The target was the flavodoxin-like domain of the bifunctional cytochrome P450/NADPH--P450 reductase ALT2 from Alternaria alternata: LAIVHASNSGTSEALAGLLASNAVDRGLGVKSISVANDIVEKLPRDVPVVIITASYNGEPSRNAADFVSWLKSTKQHELEGVRYAVFGCGHRDWASSLFAVPKLIDSLLSTNGAEQIAQMGTSDTGGSTDIYSDFEDWTTKFL

The starting binder was an antibody Fv: VH: QVQLVQSGAEVKKPGASVKVSCKASGYTFIEFATHWVRQAPGQGLEWMGYIHLKKDKIKYNEKFKGKATMTSDTSASTAYMELSSLRSDDTAVYYCARTAEGKRSFAYWGQGTTVTVSS VL: DIVMTQSPSTLSASVGDRVTITCKASQSISYLLAWYQQKPGKAPKLLISDASTLESGVPSRFSGSGSGTEFTLTISSLQPDDFATYFCQQYFKYPFTFGQGTKLEIK

Computed backbone of the complex, before any changes:
Amino acid sequence: LAIVHASNSGTSEALAGLLASNAVDRGLGVKSISVANDIVEKLPRDVPVVIITASYNGEPSRNAADFVSWLKSTKQHELEGVRYAVFGCGHRDWASSLFAVPKLIDSLLSTNGAEQIAQMGTSDTGGSTDIYSDFEDWTTKFL
Amino acid sequence: QVQLVQSGAEVKKPGASVKVSCKASGYTFIEFATHWVRQAPGQGLEWMGYIHLKKDKIKYNEKFKGKATMTSDTSASTAYMELSSLRSDDTAVYYCARTAEGKRSFAYWGQGTTVTVSS
Amino acid sequence: DIVMTQSPSTLSASVGDRVTITCKASQSISYLLAWYQQKPGKAPKLLISDASTLESGVPSRFSGSGSGTEFTLTISSLQPDDFATYFCQQYFKYPFTFGQGTKLEIK
């Protein structure tokens, strides 16, 4: 299992740590925990990749900008062999761009040959939601 | 304003059971988990578990499985915790709690229900 | 289970003192830690969420810091109302666990 996170806050990093801890409890190996910009052109094919991201007014976080730009430049079969799932953080009261970046990443991976292992997960932090519980519920689909 | 009001103190003999109530107001009851925390005399706090109606989920701390049963009455906005086969070491104050919005910290607490188990 | 260890267990101090209480986690809990104040016969009161976020209505003399495995609660200038027992709590992973408490007493 490889875990990729990016946010301007520490939320995606905390979620990455939580996933890593739960994976180890289940007897699963964690190959890496990386910031998205640190794995430009380096998505592994030997383990599944979980990507945890947010949108900021429709734009990627600072530490995901190069990763998103790289994905936009990929060619149709370039990501074959990559297995992935995307989790998006957002606030429901914001405009139609609420999960724009997670949706874009999910689409670019699929379009360019990667295999989705679970439907994109989301957590809307408006009101009563608990993003950590939403994330844990989502990860049970593939752990 | 969020409020959690618990049932009154209970004195029980060993082997009996007790059911503690926690009536919620000031928020949509099914949207938040109700957590239970106990505190034995002169001791620290122990998380017992939660019930979340909207998610149809109950989670117990393994230590209290078989001892505690968590239920709720949605129409009364009330959570319940039943303790069975009471022993003297079940003597404690039992709190219900609700998280802060968007967090897992406990911003709202009931006043506590003292359960005393003695022969 | 994640063990939370507080130090000291008891702290004697005078009004006006600066005090620091520490909390250590048996594994990384990121920043997912709360601090509570409890007075005799009362429910715990939430002071700080997410290691350092001061809760509404809590005096600014309280502050929290830390991440990973080590955390501190600091009271910059003790007031008479601050003599109480303090607990840390992790909410990174179930079961949620509390420190054993630090009793802050008047010297």
């Amino acid at each position: 299992l490889a875990i990729v996170h990016a946010s301007n806050s520490g939320t995606s990093e905390a979620l990455a740590g939580l996933l890593a801890s739960n994976a180890v409890d289940r007897g699963l190996g964690v190959k890496s925990i990386s910031v998205a910009n640190d794995i430009v052109e380096k998505l592994p094919r030997d383990v599944p990749v979980v990507i945890i991201t947010a949108s900021y007014n429709g734009e990627p976080s600072r530490n995901a900008a190069d990763f998103v730009s790289w994905l936009k430049s990929t060619k149709q079969h370039e990501l074959e062999g990559v297995r992935y799932a995307v989790f998006g953080c957002g606030h429901r009261d914001w405009a139609s761009s609420l999960f724009a970046v997670p949706k874009l990443i999910d689409s670019l991976l699929s379009t360019n040959g990667a295999e989705q292992i679970a439907q994109m997960g989301t957590s809307d932090t408006g009101g009563s939601t608990d993003i950590y519980s939403d994330f844990e519920d989502w990860t049970t689909k593939f752990l | 304003q969020v409020q959690l009001v618990q049932s009154g103190a209970e004195v029980k003999k060993p082997g009996a059971s007790v059911k503690v109530s926690c009536k919620a107001s000031g928020y949509t009851f099914i949207e938040f988990a109700t957590h239970w925390v106990r505190q034995a005399p002169g001791q620290g706090l122990e998380w017992m578990g939660y019930i979340h109606l909207k998610k149809d989920k109950i989670k117990y701390n393994e230590k209290f499985k078989g001892k505690a049963t968590m239920t709720s009455d949605t129409s009364a906005s009330t959570a319940y915790m039943e303790l069975s086969s009471l022993r003297s070491d079940d003597t404690a104050v039992y709190y219900c709690a609700r998280t802060a919005e968007g967090k897992r910290s406990f911003a709202y607490w009931g006043q506590g229900t003292t359960v005393t188990v003695s022969s | 289970d994640i063990v939370m260890t507080q130090s000291p267990s008891t702290l004697s101090a005078s009004v006006g003192d600066r005090v620091t209480i520490t909390c250590k986690a048996s594994q990384s809990i990121s920043y997912l830690l709360a601090w509570y104040q409890q007075k005799p016969g009362k429910a715990p009161k939430l002071l700080i969420s997410d290691a350092s976020t001061l809760e509404s209505g809590v005096p600014s003399r309280f502050s929290g810091s830390g991440s990973g495995t080590e955390f501190t609660l600091t009271i910059s200038s003790l007031q008479p109302d601050d003599f109480a027992t303090y607990f840390c709590q992790q909410y990174f992973k179930y079961p949620f666990t509390f420190g054993q408490g630090t009793k802050l007493e008047i010297k």

The site comprised a helix running from G10 to D25, a glycine-rich loop around G127, and an acidic helix from I131 to D137. Binder residues carry HC or LC for heavy or light chain, numbered sequentially along each; unprefixed residues are the target's. All structures and binding outcomes here were computed, and none was measured.

Initially, LC S30, LC Y31, LC F92 and LC K93 lay along the first helix. HC E31 and HC F32 met the loop at S128, while HC K55, HC K57 and HC R104 paired with the carboxylates beyond it. Each variant was built on the best design so far, its parent.

The variant with HC R104Y, LC F92L and LC K93N was predicted to engage the target far less strongly than the parent. HC R104, in CDR-H3, had formed salt bridges with D130 and E136; in CDR-L3, LC K93 had paired with D25 and LC F92 had covered G17 and L18. No reliable pose emerged, plausibly because both positive charges were gone.

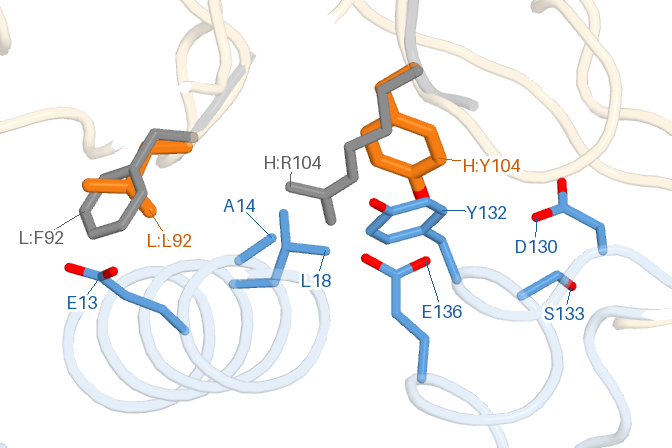
HC R104Y and LC F92L near D130, E136 and L18, with the parent superposed on the variant's pose, old side chains gray, new ones orange and target residues blue. Each close-up shows one of several predicted models, with close polar atoms joined by dashes; the text goes by what most predictions agree on, which may be fewer bonds.

With the parent as baseline, HC E31D, HC I58T and LC Y31F kept predicted affinity about level and were not retained. LC F31 still lay against G10 and A14 but lacked the hydroxyl that had bonded to Y132. The shorter HC D31 only grazed S128, and HC position 58 made no lasting contact either way. A new hydrogen bond from LC Q27 to S21 may have compensated.

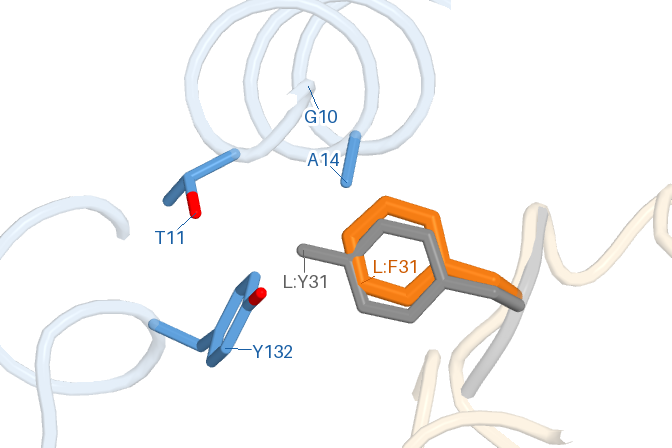
LC Y31F beside G10, T11, A14 and Y132.

The model suggested that HC E31D with HC K57Q left affinity about where it was, so the parent stayed. In CDR-H2, glutamine replaced the salt bridge to D137 with a hydrogen bond, while HC D31 held S128 through its own backbone. A neutral donor apparently sufficed there, perhaps because HC K55 supplied charge nearby.

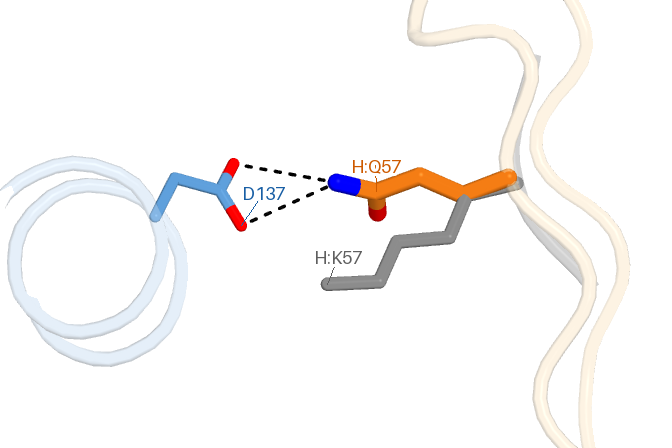
HC K57Q opposite D137.

The HC F32Q, LC Q27N variant bound less strongly than the parent in the model. The CDR-H1 ring that had rested on S128 gave way to an amide bonded to that residue's backbone, and LC N27 lost a glancing contact with S21. LC Y31 also came off G10 and A14, so the new bond may not have repaid the lost packing.

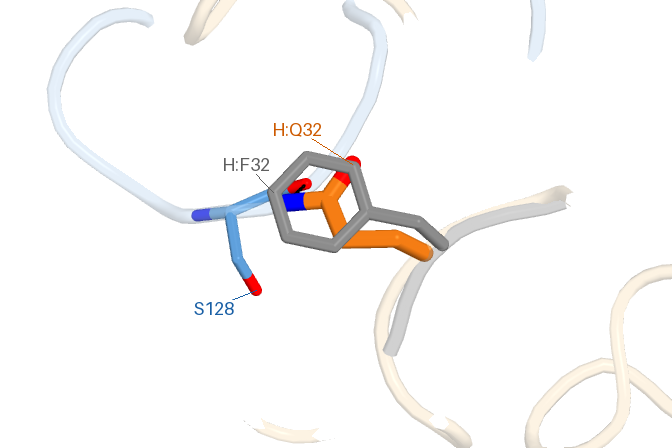
HC F32Q next to S128.

Relative to the parent, HC E31L, HC K57H and HC G102H lowered predicted affinity. Where glycine had hardly reached the target, HC H102 lay along T125 to G127 and hydrogen-bonded to R92 and the loop backbone. But leucine gave up the hydrogen bond to S128 and HC H57 scarcely reached D137, losses that may have outweighed the new contacts.

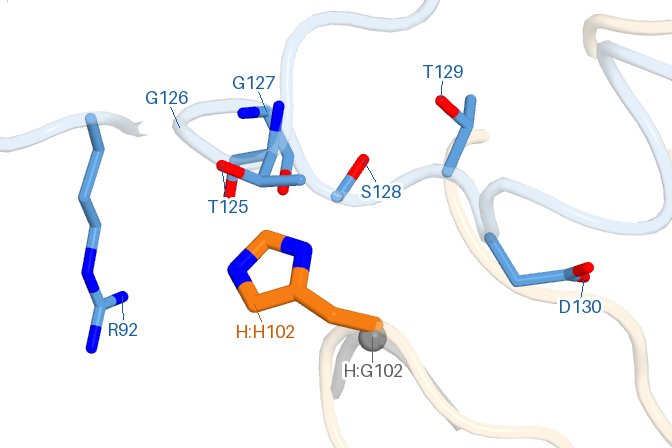
HC G102H with R92 and the loop from T125 to D130.

The model suggested that HC K57Q with HC G102Y left affinity higher than before, and this variant became the parent. HC Y102 lay against R92, G126 and G127 and made a main-chain hydrogen bond with G127, while HC Q57 kept hold of D137. Glycines leave a loop's backbone exposed, which suits a flat aromatic ring. That offered a plausible explanation, although neither edit was tested alone.

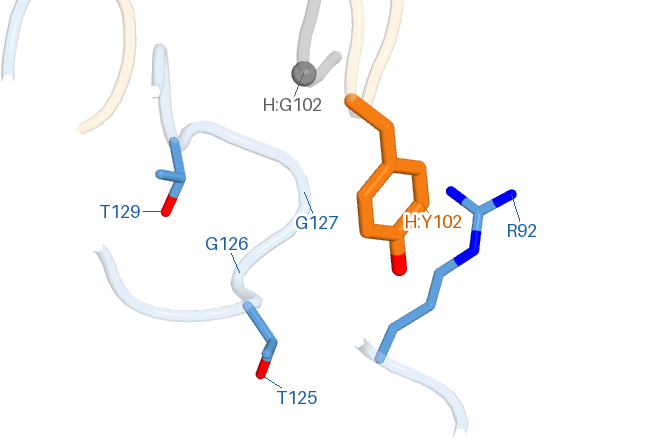
HC G102Y with R92, T125, G126 and G127.

The variant carrying HC E31D, HC E101P and LC Y31H was predicted to bind less strongly than this parent. In CDR-L1, histidine kept the hydrogen bond to Y132 but lost tyrosine's contacts with G10, T11 and A14. HC P101 and HC D31 only brushed G127 and S128, respectively, so the interface seemed to have thinned under both chains.

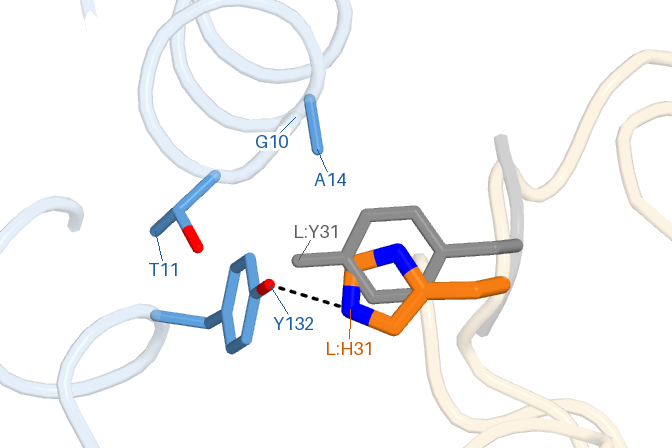
LC Y31H beside G10, T11, A14 and Y132.

Against the same baseline, HC F32E and HC Q57R sharply lowered computed affinity. Arginine gained salt bridges to D130, D134 and D137, but glutamate lost the ring's packing on G127 and S128, and HC Y102 lost its contact with R92 and its bond to G127. Extra charge pairs apparently could not replace a close fit to the loop.

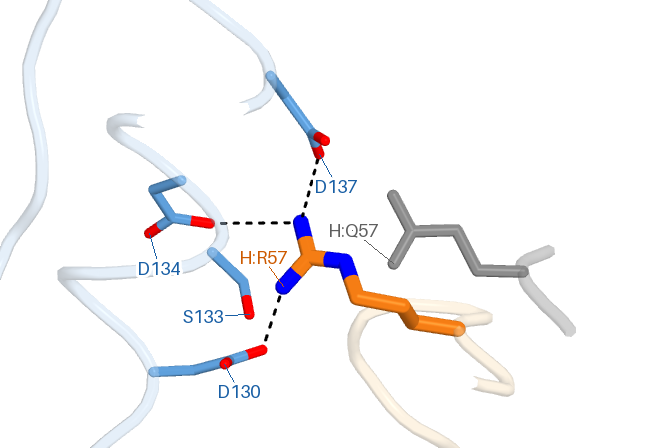
HC Q57R among D130, S133, D134 and D137.

In the model, LC Y31H with LC F92W left affinity far lower than the parent's. Tryptophan added A14 to the contacts with G17 and L18, while histidine again held only Y132. Across the interface, HC F32 and HC E101 came away from the loop, suggesting that light-chain edits could alter how the heavy chain sat.

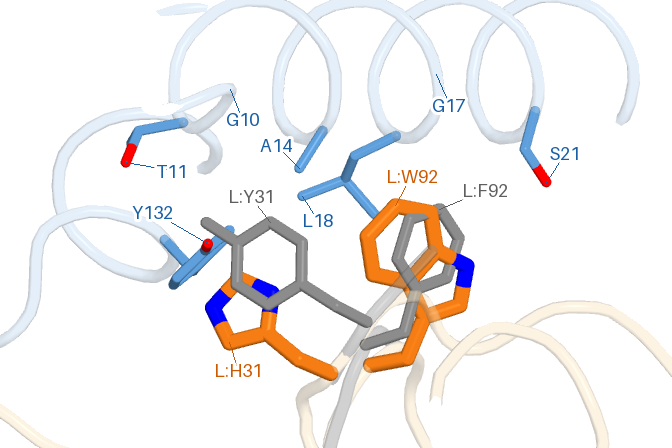
LC F92W and LC Y31H with A14, G17, L18 and Y132.

The HC K55R, HC Q57K, HC Y102G variant was expected to engage the target less strongly than the parent. HC R55 paired with both D134 and D137, while the restored HC K57 found no steady partner. HC G102 retained the main-chain bond to G127 but none of the ring's packing, hinting that this bond alone was not enough.

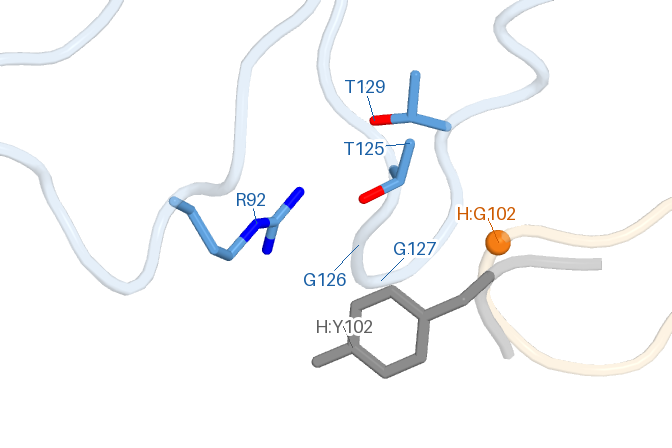
HC Y102G with R92, G126 and G127.

Compared with the parent, HC E31D, LC Y31H and LC F92W lowered predicted affinity. Tryptophan covered G17 and L18 as phenylalanine had, and histidine again lacked the contacts with the first helix. The drop was smaller than with the two LC edits alone, so HC E31D seemed to help here, though its unchanged backbone bond to S128 did not explain why.

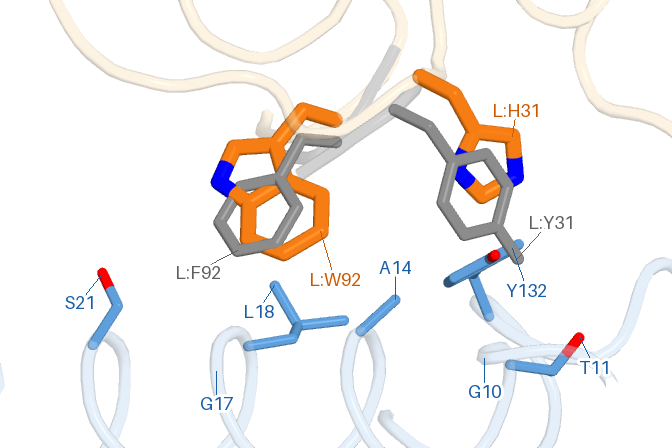
LC F92W and LC Y31H with G10, T11, G17, L18 and Y132.

The model suggested that HC F32L, HC R104F and LC K93M left affinity far lower than before. The Fv adopted a different pose, with HC F104 among T11, A14, L15, I131 and Y132, HC L32 against D130 and LC M93 against G17. These hydrophobic contacts came at the expense of salt bridges to D130, E136 and D25, which had probably helped orient the binder.

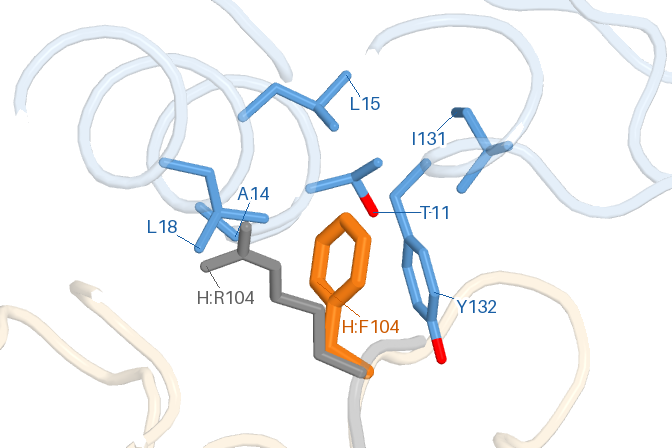
HC R104F near T11, A14, L15, I131 and Y132, with the parent superposed on the variant's pose.

The variant with HC F32Q, HC E101Q and LC K93Q was predicted to bind far less strongly than the parent, and could not be placed reliably. The original HC residues had rested on the loop at G127, and LC K93 had met L18, S21 and D25. Glutamine offered neither an aromatic face nor a charge, but without a pose the cause stayed uncertain.

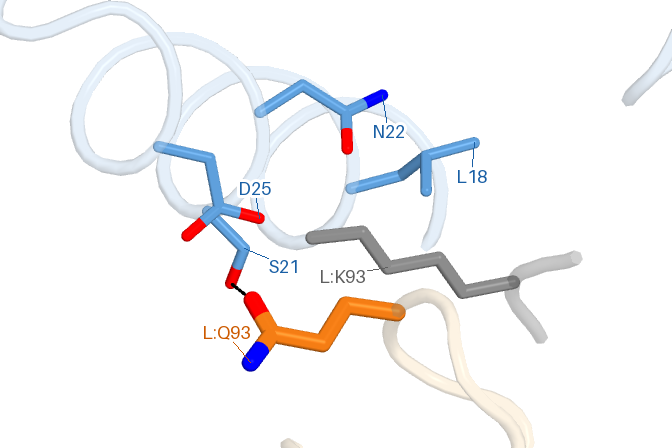
LC K93Q with L18, S21, N22 and D25.

With the parent as baseline, HC Y102E and LC S30V lowered modelled affinity. Glutamate still followed the loop and bonded to its backbone, but lost the packing on R92 and formed no salt bridge in exchange. Valine touched A14 as serine had, while neighbouring LC Y31 lost its bond to Y132. Either edit could have been responsible.

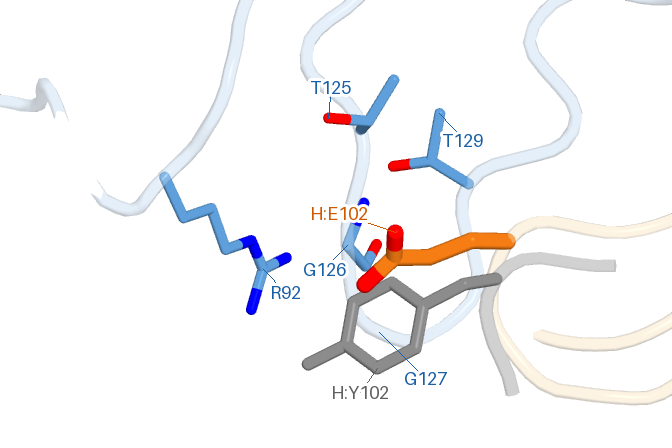
HC Y102E with R92, T125, G126 and G127.

According to the model, HC F32H, LC S30V and LC Y94L left affinity far below the parent's. Histidine kept S128 but lost G127, leucine could not make the hydrogen bond from LC Y94 to S133, and valine stayed on A14. HC Y102 also lost its R92 contact and G127 bond, again suggesting a loosened grip on the loop.

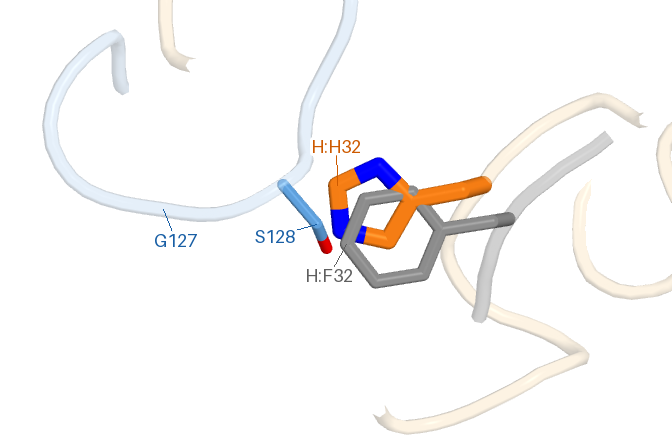
HC F32H next to G127 and S128.

The HC E31D, LC S30Y, LC F92W variant was predicted to engage the target slightly more strongly than the parent, and replaced it. LC Y30 spread over E13, A14 and G17, where serine had reached only A14. LC W92 kept G17 and L18 and added a hydrogen bond to the A14 backbone, while HC D31 preserved the bond to S128. Large rings seemed to suit the small residues of this helix face, though lost hydrogen bonds to S133 and S21 may have limited the gain.

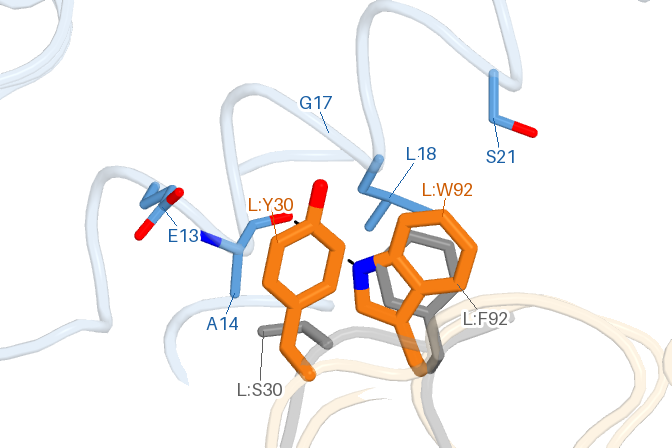
LC F92W and LC S30Y along E13, A14, G17 and L18.

Against this parent, HC Y102R, LC Y30S and LC W92F greatly lowered predicted affinity. Arginine left R92, G126 and G127 for G90, keeping T125, perhaps because R92 repelled it. The LC reversions also gave up most of the packing around E13 and the bond to the A14 backbone, so the loss could not be assigned to one chain.

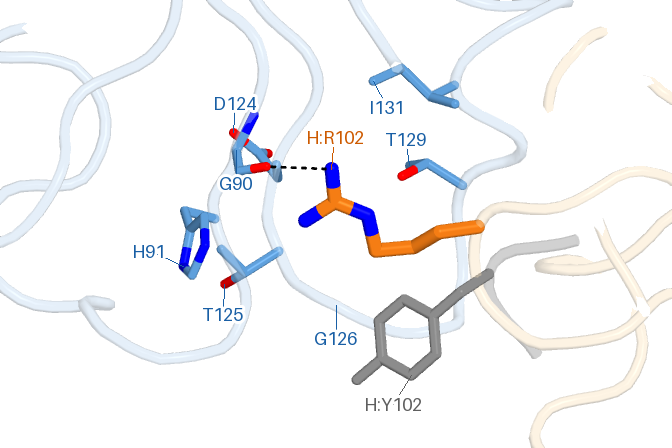
HC Y102R near G90, H91, T125 and G126.

The model suggested that HC Q57L with LC K93V left affinity far lower than before. Leucine could not hydrogen-bond to D137, and valine kept only L18, losing S21, N22 and the salt bridge to D25. Both positions faced polar groups that aliphatic side chains probably left without partners.

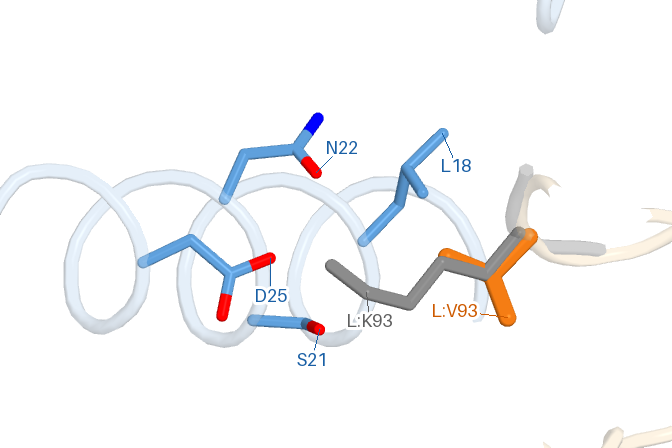
LC K93V with L18, S21, N22 and D25.

The variant with HC E101P, HC S105I and LC Y31H was predicted to bind more strongly than the parent and was kept. The contacts did not explain this well: proline only grazed G127, HC position 105 had no steady contact before or after, and histidine held Y132 but lost T11. The visible gain was a bond from LC K93 to the S21 backbone. Proline and isoleucine may have shaped CDR-H3, but HC E101P and LC Y31H had appeared together in a poorer variant, so any benefit probably depended on the surrounding edits.

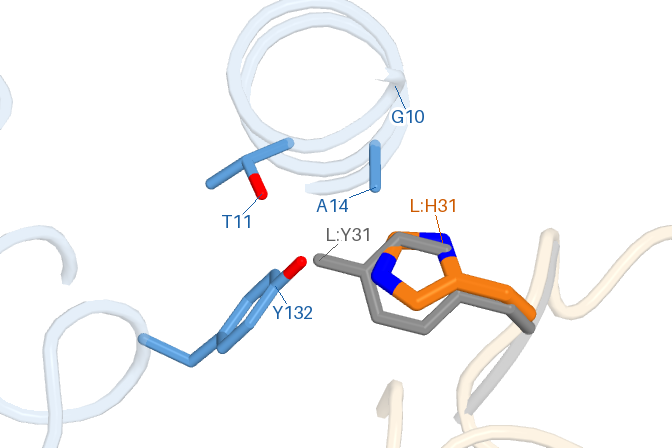
LC Y31H with G10, T11, A14 and Y132.

That variant was the best overall, with a confidently modelled interface and predicted binding far better than the start's. It carried HC E31D, HC K57Q, HC E101P, HC G102Y, HC S105I, LC S30Y, LC Y31H and LC F92W.

Its sequence was: VH: QVQLVQSGAEVKKPGASVKVSCKASGYTFIDFATHWVRQAPGQGLEWMGYIHLKKDQIKYNEKFKGKATMTSDTSASTAYMELSSLRSDDTAVYYCARTAPYKRIFAYWGQGTTVTVSS VL: DIVMTQSPSTLSASVGDRVTITCKASQSIYHLLAWYQQKPGKAPKLLISDASTLESGVPSRFSGSGSGTEFTLTISSLQPDDFATYFCQQYWKYPFTFGQGTKLEIK

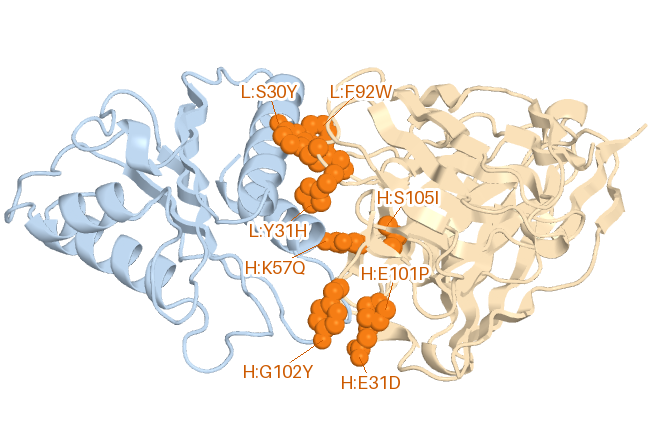
The final complex, with the target pale blue, the binder pale orange and side chains that differ from the start as orange spheres.

Because edits came in groups, the preferences at single positions remained inferences. The predictions favored positive charge facing the target's carboxylates: HC R104 at E136, HC K55 at D134 and D137, and LC K93 at D25, where it also bonded to S21 and N22. A neutral donor, HC Q57, sufficed beside D137. They also favored aromatic rings over small residues and exposed backbone, with HC Y102 and HC F32 on the glycine-rich loop and LC Y30 and LC W92 around A14 and G17. Y132 took packing from HC R104 and LC L32 and a hydrogen bond from LC position 31, where histidine featured in a gain only in the final combination.

The edits to avoid, by these predictions, were removing the charge of HC R104 or LC K93, replacing HC F32, and putting glycine or a charged residue in place of HC Y102. Added salt bridges or hydrophobic contacts were not favored when they came at the cost of the existing charge pairs or the packing on the loop.